The target is a MarR family winged helix-turn-helix transcriptional regulator from Actinomycetes.

Target sequence: MTPEQFAQLLALYEDDGLTQQELCDRVRIDQSTMAHTLNRMQRDGLIIRTTDPGDRRRSRYTLTERARQIQDDLTEGARAVNAQALRGIDEEEVRAFMRTLGRVIANLEPGQP

Starting minibinder: MSERDRLEFKAIMAKVAEKVEREAEEAESPEEFRDLLRRVLRAAVDFLENGDLSGAARIAAEQ

In silico complex, binder last:
């Protein structure tokens, strides 16, 4: 599984049944690269392609059971590392840190000159 | 997690680090640095929330 495939897997894990355009919007890659990635993922048994019932010229993609299990395992591993990183830090202190980081991120949003 | 899956996960995380380093080296304006910093901080916040890898995945996949 490549980094490109991982990004699509995660997007579908969060919101299954997306079209190619919707995936491009979430992952910020061009249509040609996405089409190639999706064809390879289908060939590798990670996704199932079906015709969009609302527009027969589009396809929708859903995760296979194998792909869901892979993502479940990665998510479990990431949560274990997260728990290690936060070990010994009071929950209230963690929440305050997260709020401060959120404010920093908001200050960095593109917009006003 | 199989040995193959572990090696693939490692490759993905290494790609995230490589991409951040390359973008930092190539940033030629404050705006480019601001956008990189914002995306890195979002990935960190996602991870700290509940091990959410969405931000990291987005960085790894961007062109």
């Amino acid at each position: 599984m490549t980094p490109e495939q991982f990004a699509q897997l995660l997007a579908l894990y969060e919101d299954d049944g997306l079209t190619q355009q919707e995936l491009c919007d979430r992952v910020r890659i061009d249509q040609s690269t996405m089409a190639h990635t999706l064809n390879r993922m289908q060939r590798d048994g990670l996704i199932i392609r079906t015709t969009d019932p609302g527009d027969r010229r589009r396809s929708r993609y859903t995760l296979t059971e194998r792909a869901r299990q892979i993502q479940d395992d990665l998510t479990e591993g990431a949560r274990a590392v997260n728990a290690q990183a936060l070990r010994g830090i009071d929950e209230e202190e963690v929440r305050a840190f997260m709020r401060t980081l959120g404010r920093v991120i908001a200050n960095l949003e593109p917009g006003q000159p | 997690m199989s040995e193959r899956d572990r090696l693939e996960f490692k490759a993905i995380m290494a790609k995230v680090a490589e991409k951040v380093e390359r973008e930092a080296e190539e940033a030629e304006s404050p705006e480019e640095f601001r956008d990189l910093l914002r995306r890195v901080l979002r990935a960190a916040v996602d991870f700290l929330e509940n091990g959410d890898l969405s931000g990291a995945a987005r960085i790894a996949a961007e062109q």

Nothing here is measured: all structures and effects on binding are model predictions.

## Step 1: V45Q + Q63P

The V45Q + Q63P mutant should bind far less avidly than its parent, the starting design, which we keep. Binder V45 rests on target M98, L101 and I105, while binder Q63 only grazes target I29. The mutant cannot be placed reliably; perhaps polar glutamine suits that hydrophobic patch poorly.

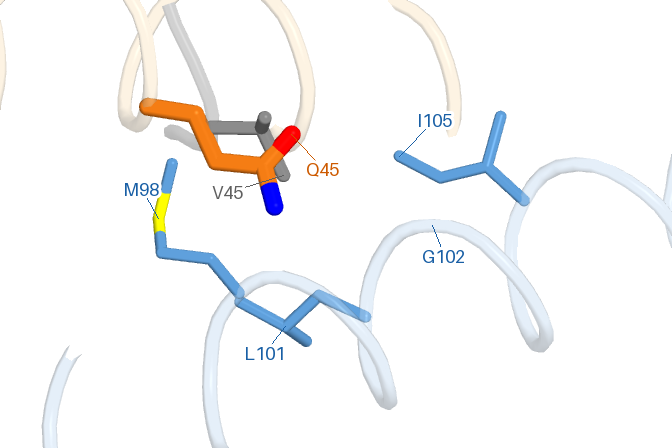
V45Q overlaid on the parent's pose near target M98, L101 and I105, with the old side chain gray, the new orange and target residues blue. In every panel, a dashed line is a polar contact in that particular model; a bond that most other predictions lack is treated as absent in the text.

## Step 2: R34K + R39E

The model's output for R34K + R39E is severely impaired binding, so the parent stays. Binder R34 lies against target L108, and binder R39 has no lasting partner. With no dependable mutant pose, contacts cannot explain the loss.

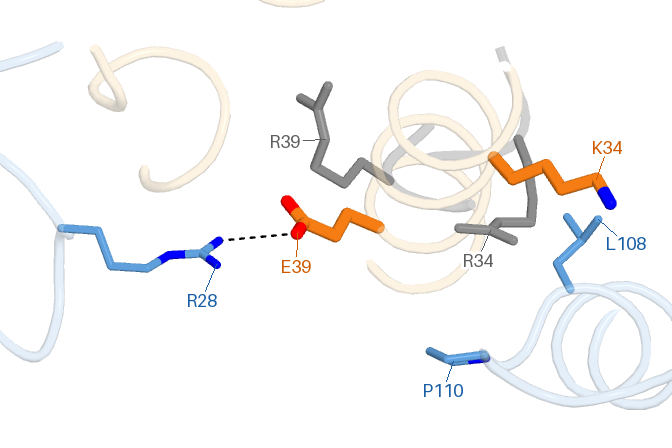
R34K + R39E with target R28, L108 and P110.

## Step 3: E8V + K15M + R38M

When it comes to E8V + K15M + R38M, predicted binding gets much worse. In the parent, which we retain, binder E8 meets target M1, binder K15 target P3, and binder R38 target L108 and E109. Three charged side chains turn hydrophobic together, and no convincing pose shows which matters.

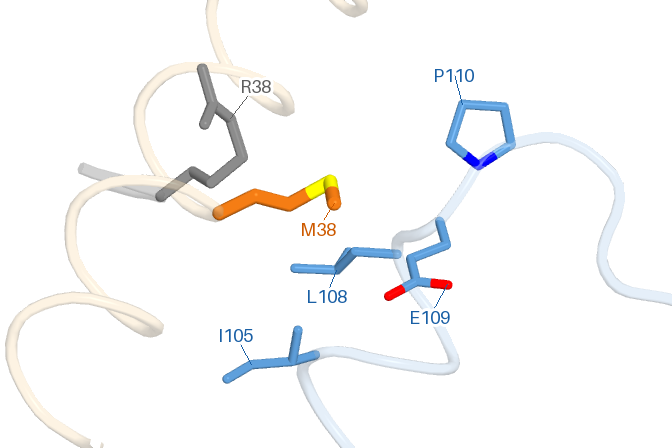
R38M with target I105, L108 and E109.

## Step 4: E8L + L41W + G51V

When E8L + L41W + G51V is applied, binding should weaken sharply, and we discard the set. Binder E8 touches target M1, binder L41 meets target I105, and the binder's loop residue G51 skims target A78, R79 and N82. The mutant's placement is uncertain, but tryptophan may crowd the interface and valine may strain the loop.

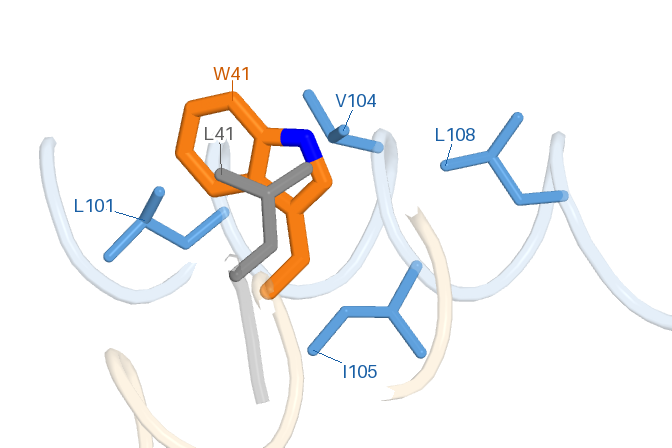
L41W with target L101, V104, I105 and L108.

## Step 5: D5A + E23R

D5A + E23R is predicted to benefit binding and becomes the parent. On binder helix 1, D5 hardly reaches target I70, whereas A5 settles against target D73. Removing a negative charge near that aspartate plausibly helps, although E23R, away from the interface, may contribute. Binder K19 gains a salt bridge to target E4, while binder E62 loses one to target R28.

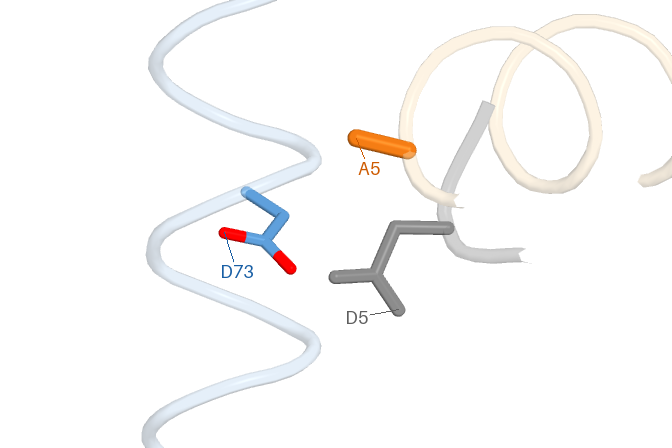
D5A beside target D73, with the old binder overlaid on the new pose.

## Step 6: E8L + F9V + A61S

The E8L + F9V + A61S mutant should bind less avidly than the parent and is dropped. Binder F9 spans target L74, G77, A78 and V81, but valine reaches only G77. Binder S61 also loosens contact with target E4. These losses may outweigh binder L8's new packing against target M1 and L74.

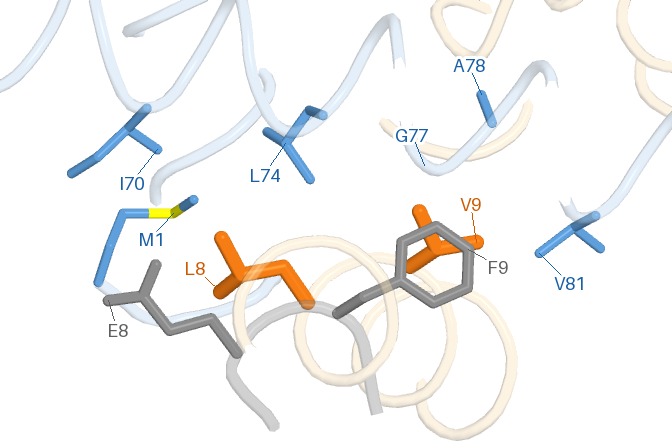
E8L + F9V with target M1, L74, G77, A78 and V81.

## Step 7: L37R + R42F

For L37R + R42F, the model returns greatly impaired binding, and the parent stands. On binder helix 2, L37 contacts target L108 and R42 contacts target I105. No trustworthy pose emerges; burying a charge beside target L108 is one possible cause.

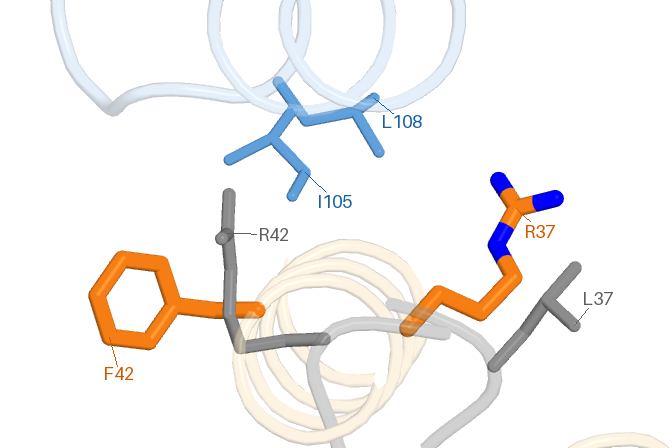
L37R + R42F with target I105 and L108.

## Step 8: R38K + F47M + A57L

With R38K + F47M + A57L, modelled binding gets far worse, so none is kept. Binder K38 adds a salt bridge to target E109, and binder L57 reaches target L10. Binder M47 trades the ring's packing against target A78, V81 and N82 for a backbone hydrogen bond to N82. Binder L48 loses its own bond to that residue, and binder L53 leaves target F6, suggesting a costly rearrangement.

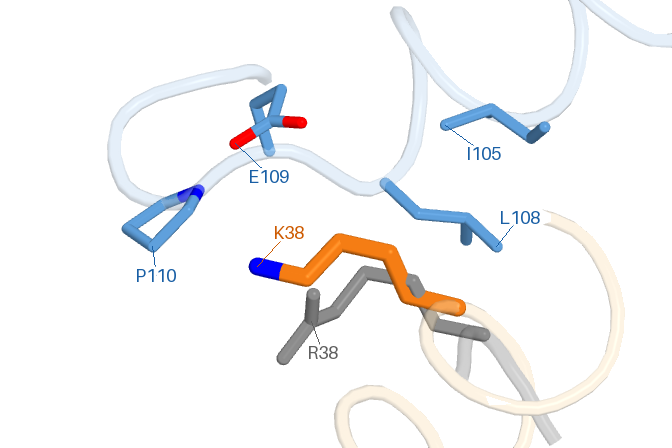
R38K with target L108 and E109.

## Step 9: K19Q + L48I + Q63K

Applying K19Q + L48I + Q63K should weaken binding greatly, so we keep the parent. Binder I48 preserves leucine's contacts with target N82, L86 and M98. However, K19Q removes the salt bridge to target E4, and Q63K the hydrogen bond to target T33. These polar losses may matter, as may isoleucine's different shape.

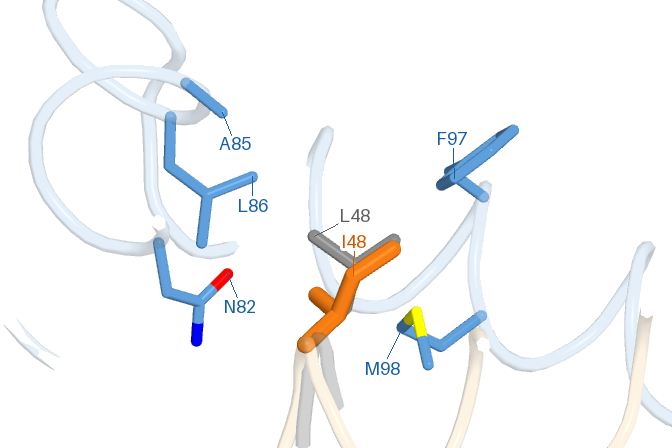
L48I with target N82, L86 and M98.

## Step 10: L48P + D52N + E62K

L48P + D52N + E62K is expected to be highly detrimental to binding and is rejected. Binder D52 has no stable partner, and binder E62 leans on target V27 and R28. The mutant lacks a reliable pose; proline may distort helix 2 where the binder hydrogen-bonds to target N82.

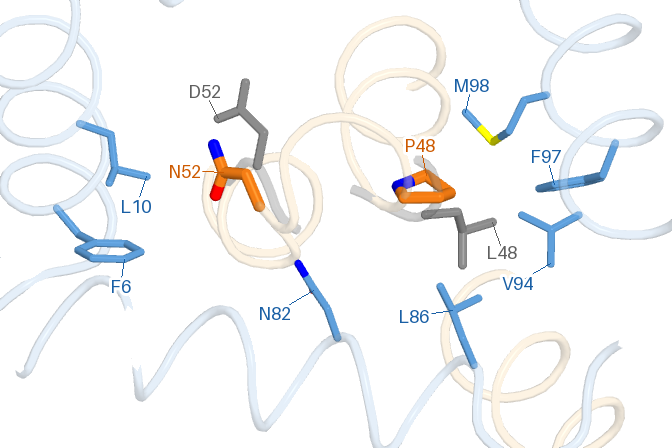
L48P + D52N with target L10, N82, L86 and M98.

## Step 11: F9L + V45I + L48N

The F9L + V45I + L48N mutant should bind much less avidly, leaving the parent in place. Its position on the target is unresolved. V45I is conservative, but F9L removes a broadly packed ring, and L48N puts a polar group where leucine meets target L86 and M98. Either could cost hydrophobic contact.

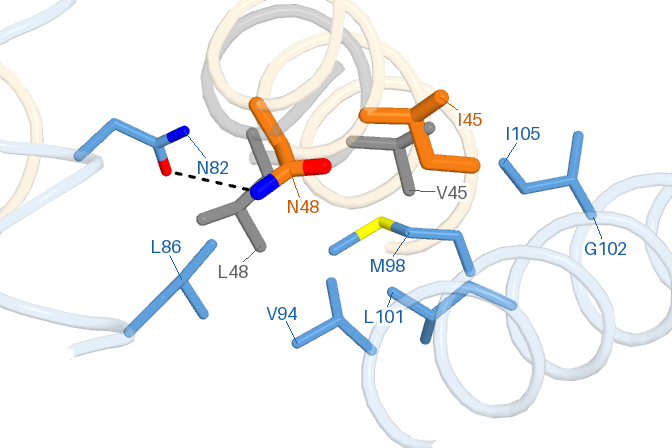
V45I + L48N with target N82, L86, M98 and L101.

## Step 12: A5I + I12R

The model's output for A5I + I12R is impaired binding, and neither is kept. Binder I5 still touches target D73. Binder I12 nestles against target T2, P3 and F6, whereas arginine contacts only target M1, so lost nonpolar packing seems the likelier cause.

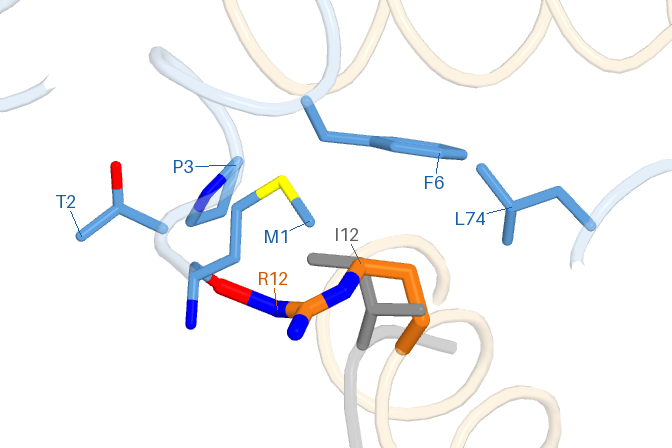
I12R with target M1, T2, P3 and F6.

## Step 13: F9Y + F47Q + L53I

When it comes to F9Y + F47Q + L53I, predicted binding stays about where it was, and the parent is retained. Binder Y9 keeps the ring against target G77, A78 and V81. Binder I53 holds target F6 and swaps target A78 for L10. Binder Q47 merely brushes target N82, so a ring at 47 appears dispensable in this combination.

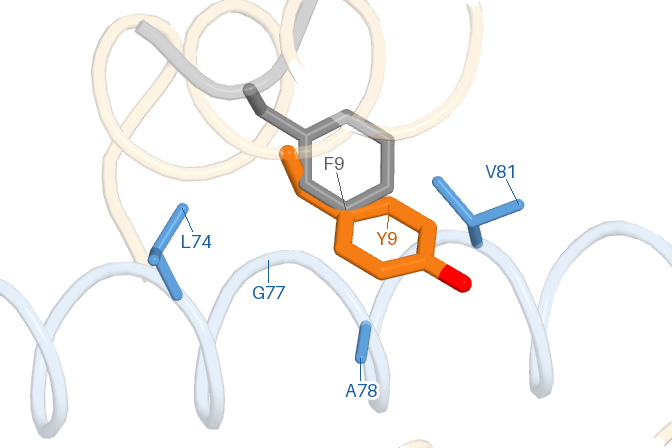
F9Y with target L74, G77, A78 and V81.

## Step 14: V16L + R34V + F47L

When V16L + R34V + F47L is applied, binding should weaken, so we set it aside. Binder L16 packs more fully against target P3 and F6, and binder V34 retains target L108. Binder L47 exchanges its packing for a backbone hydrogen bond to target N82. Since step 13 tolerates losing that ring, binder helix 3's lost contacts with target E4, A7 and A78 may contribute.

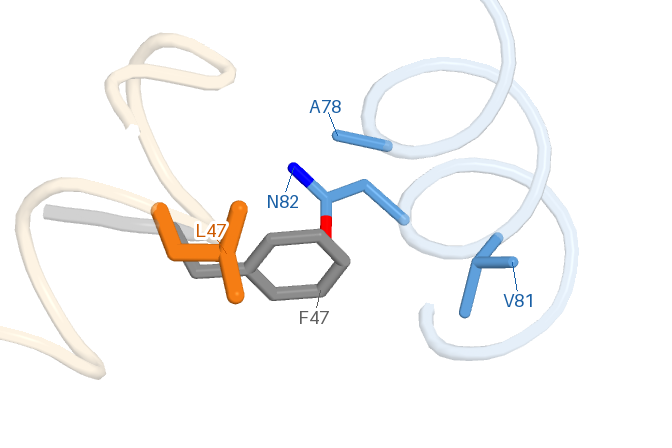
F47L with target A78, V81 and N82.

## Step 15: E8L + V45Y + G51S

E8L + V45Y + G51S is predicted to be beneficial for binding and gives the new parent. Binder Y45 extends beyond target M98 and L101 to G102 and I105, plausibly covering this hydrophobic surface better than valine. Binder L8 engages target M1 and L74, and binder S51 meets target A78 and R79. E8L also appears in rejected steps 4 and 6, and no mutation can take sole credit.

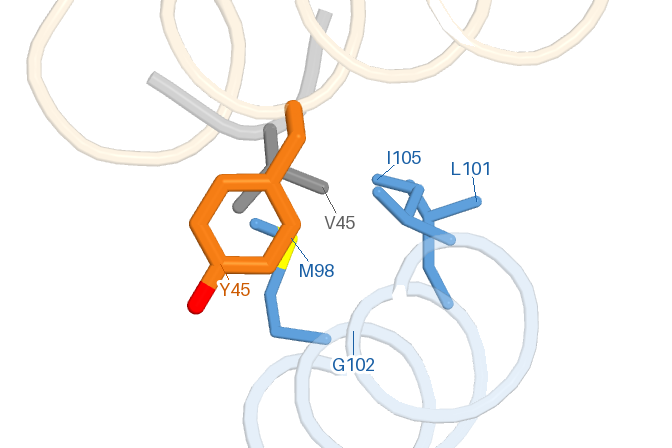
V45Y with target M98, L101, G102 and I105.

## Step 16: K10E + M13F + D35R

The K10E + M13F + D35R mutant should bind far less avidly and is discarded. None of these positions holds the target steadily, though binder D35 grazes target P110. The effect may be indirect: binder S2 loses its hydrogen bond to target D73, and binder L53 leaves target F6.

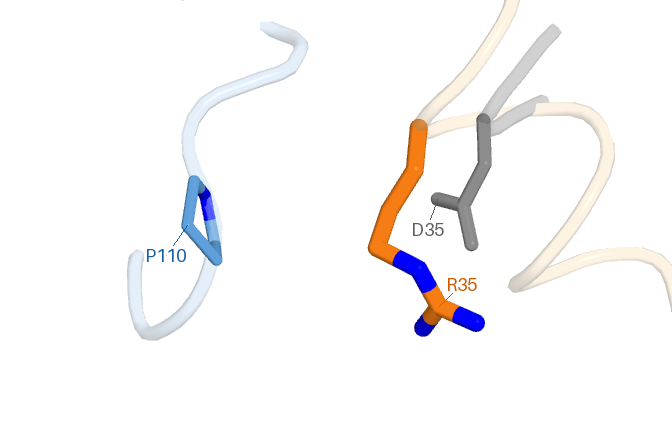
D35R with target P110.

## Step 17: R34Y + L41I + R42T

For R34Y + L41I + R42T, the model returns improved binding, and all three carry forward. Binder Y34 and I41 maintain contact with target L108 and I105 respectively, while binder T42 largely withdraws from I105. Removing two positive charges beside a hydrophobic surface may help, but the local contacts do not explain the gain.

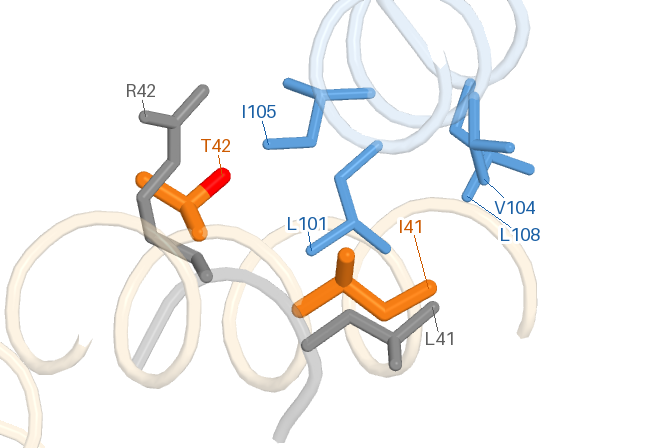
L41I + R42T with target L101, V104, I105 and L108.

## Step 18: L48V + L53Y + A60R

With L48V + L53Y + A60R, computed binding gets much worse, and the parent stays. No credible pose is found. Valine may fall short of target L86 and M98, tyrosine may crowd target F6 and A78, and arginine adds bulk near target P3 and E4.

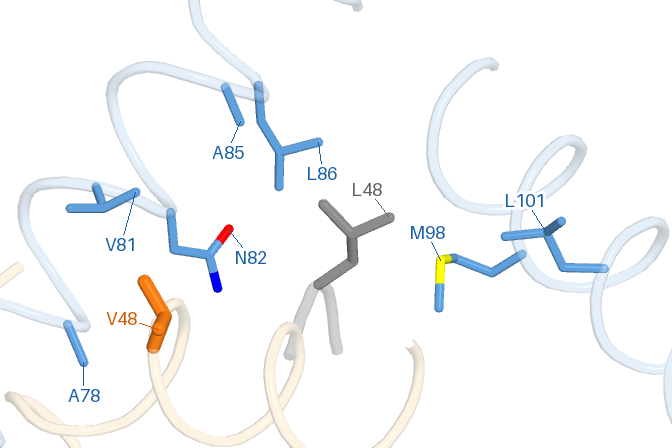
L48V overlaid on the parent's pose near target N82, L86 and M98.

## What the predictions favor

The best design combines D5A + E8L + E23R + R34Y + L41I + R42T + V45Y + G51S. It is predicted to bind far better than the start, with a confidently modelled interface.

Final sequence: MSERARLLFKAIMAKVAEKVERRAEEAESPEEFYDLLRRVITAAYDFLENSDLSGAARIAAEQ

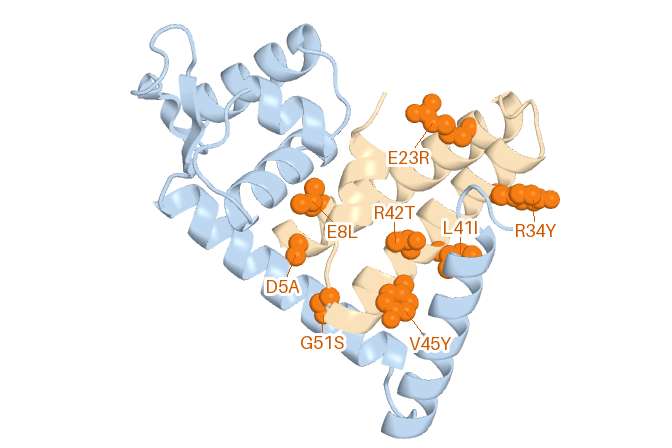
The final complex, with the target pale blue, the binder pale orange and side chains that differ from the start as orange spheres.

The predictions favor a largely hydrophobic interface, although every preference is inferred from combined mutations. On binder helix 1, they favor leucine at 8 and isoleucine at 12 against target P3 and F6, an aromatic ring at 9 over target G77, A78 and V81, and a small neutral residue at 5.

On binder helix 2, they favor Y34, L37, I41 and Y45 along the target's M98, L101, I105 and L108 surface, with binder R38 beside target E109. Binder L48 contacts target L86 and M98, and every set that replaces it fares far worse. Binder F47 adds packing but seems replaceable in some settings, while binder L53 and A57 cover target F6.

Polar contacts complete the modelled site: binder S51 and backbone bonds at 47 and 48 engage target N82, binder S2 meets target D73, binder K15 pairs with target E4, and binder Q63 bonds to target D30 and T33.

The predictions argue against charge at binder positions 12 and 37, glutamine at 45, and large rings at 41 and 53.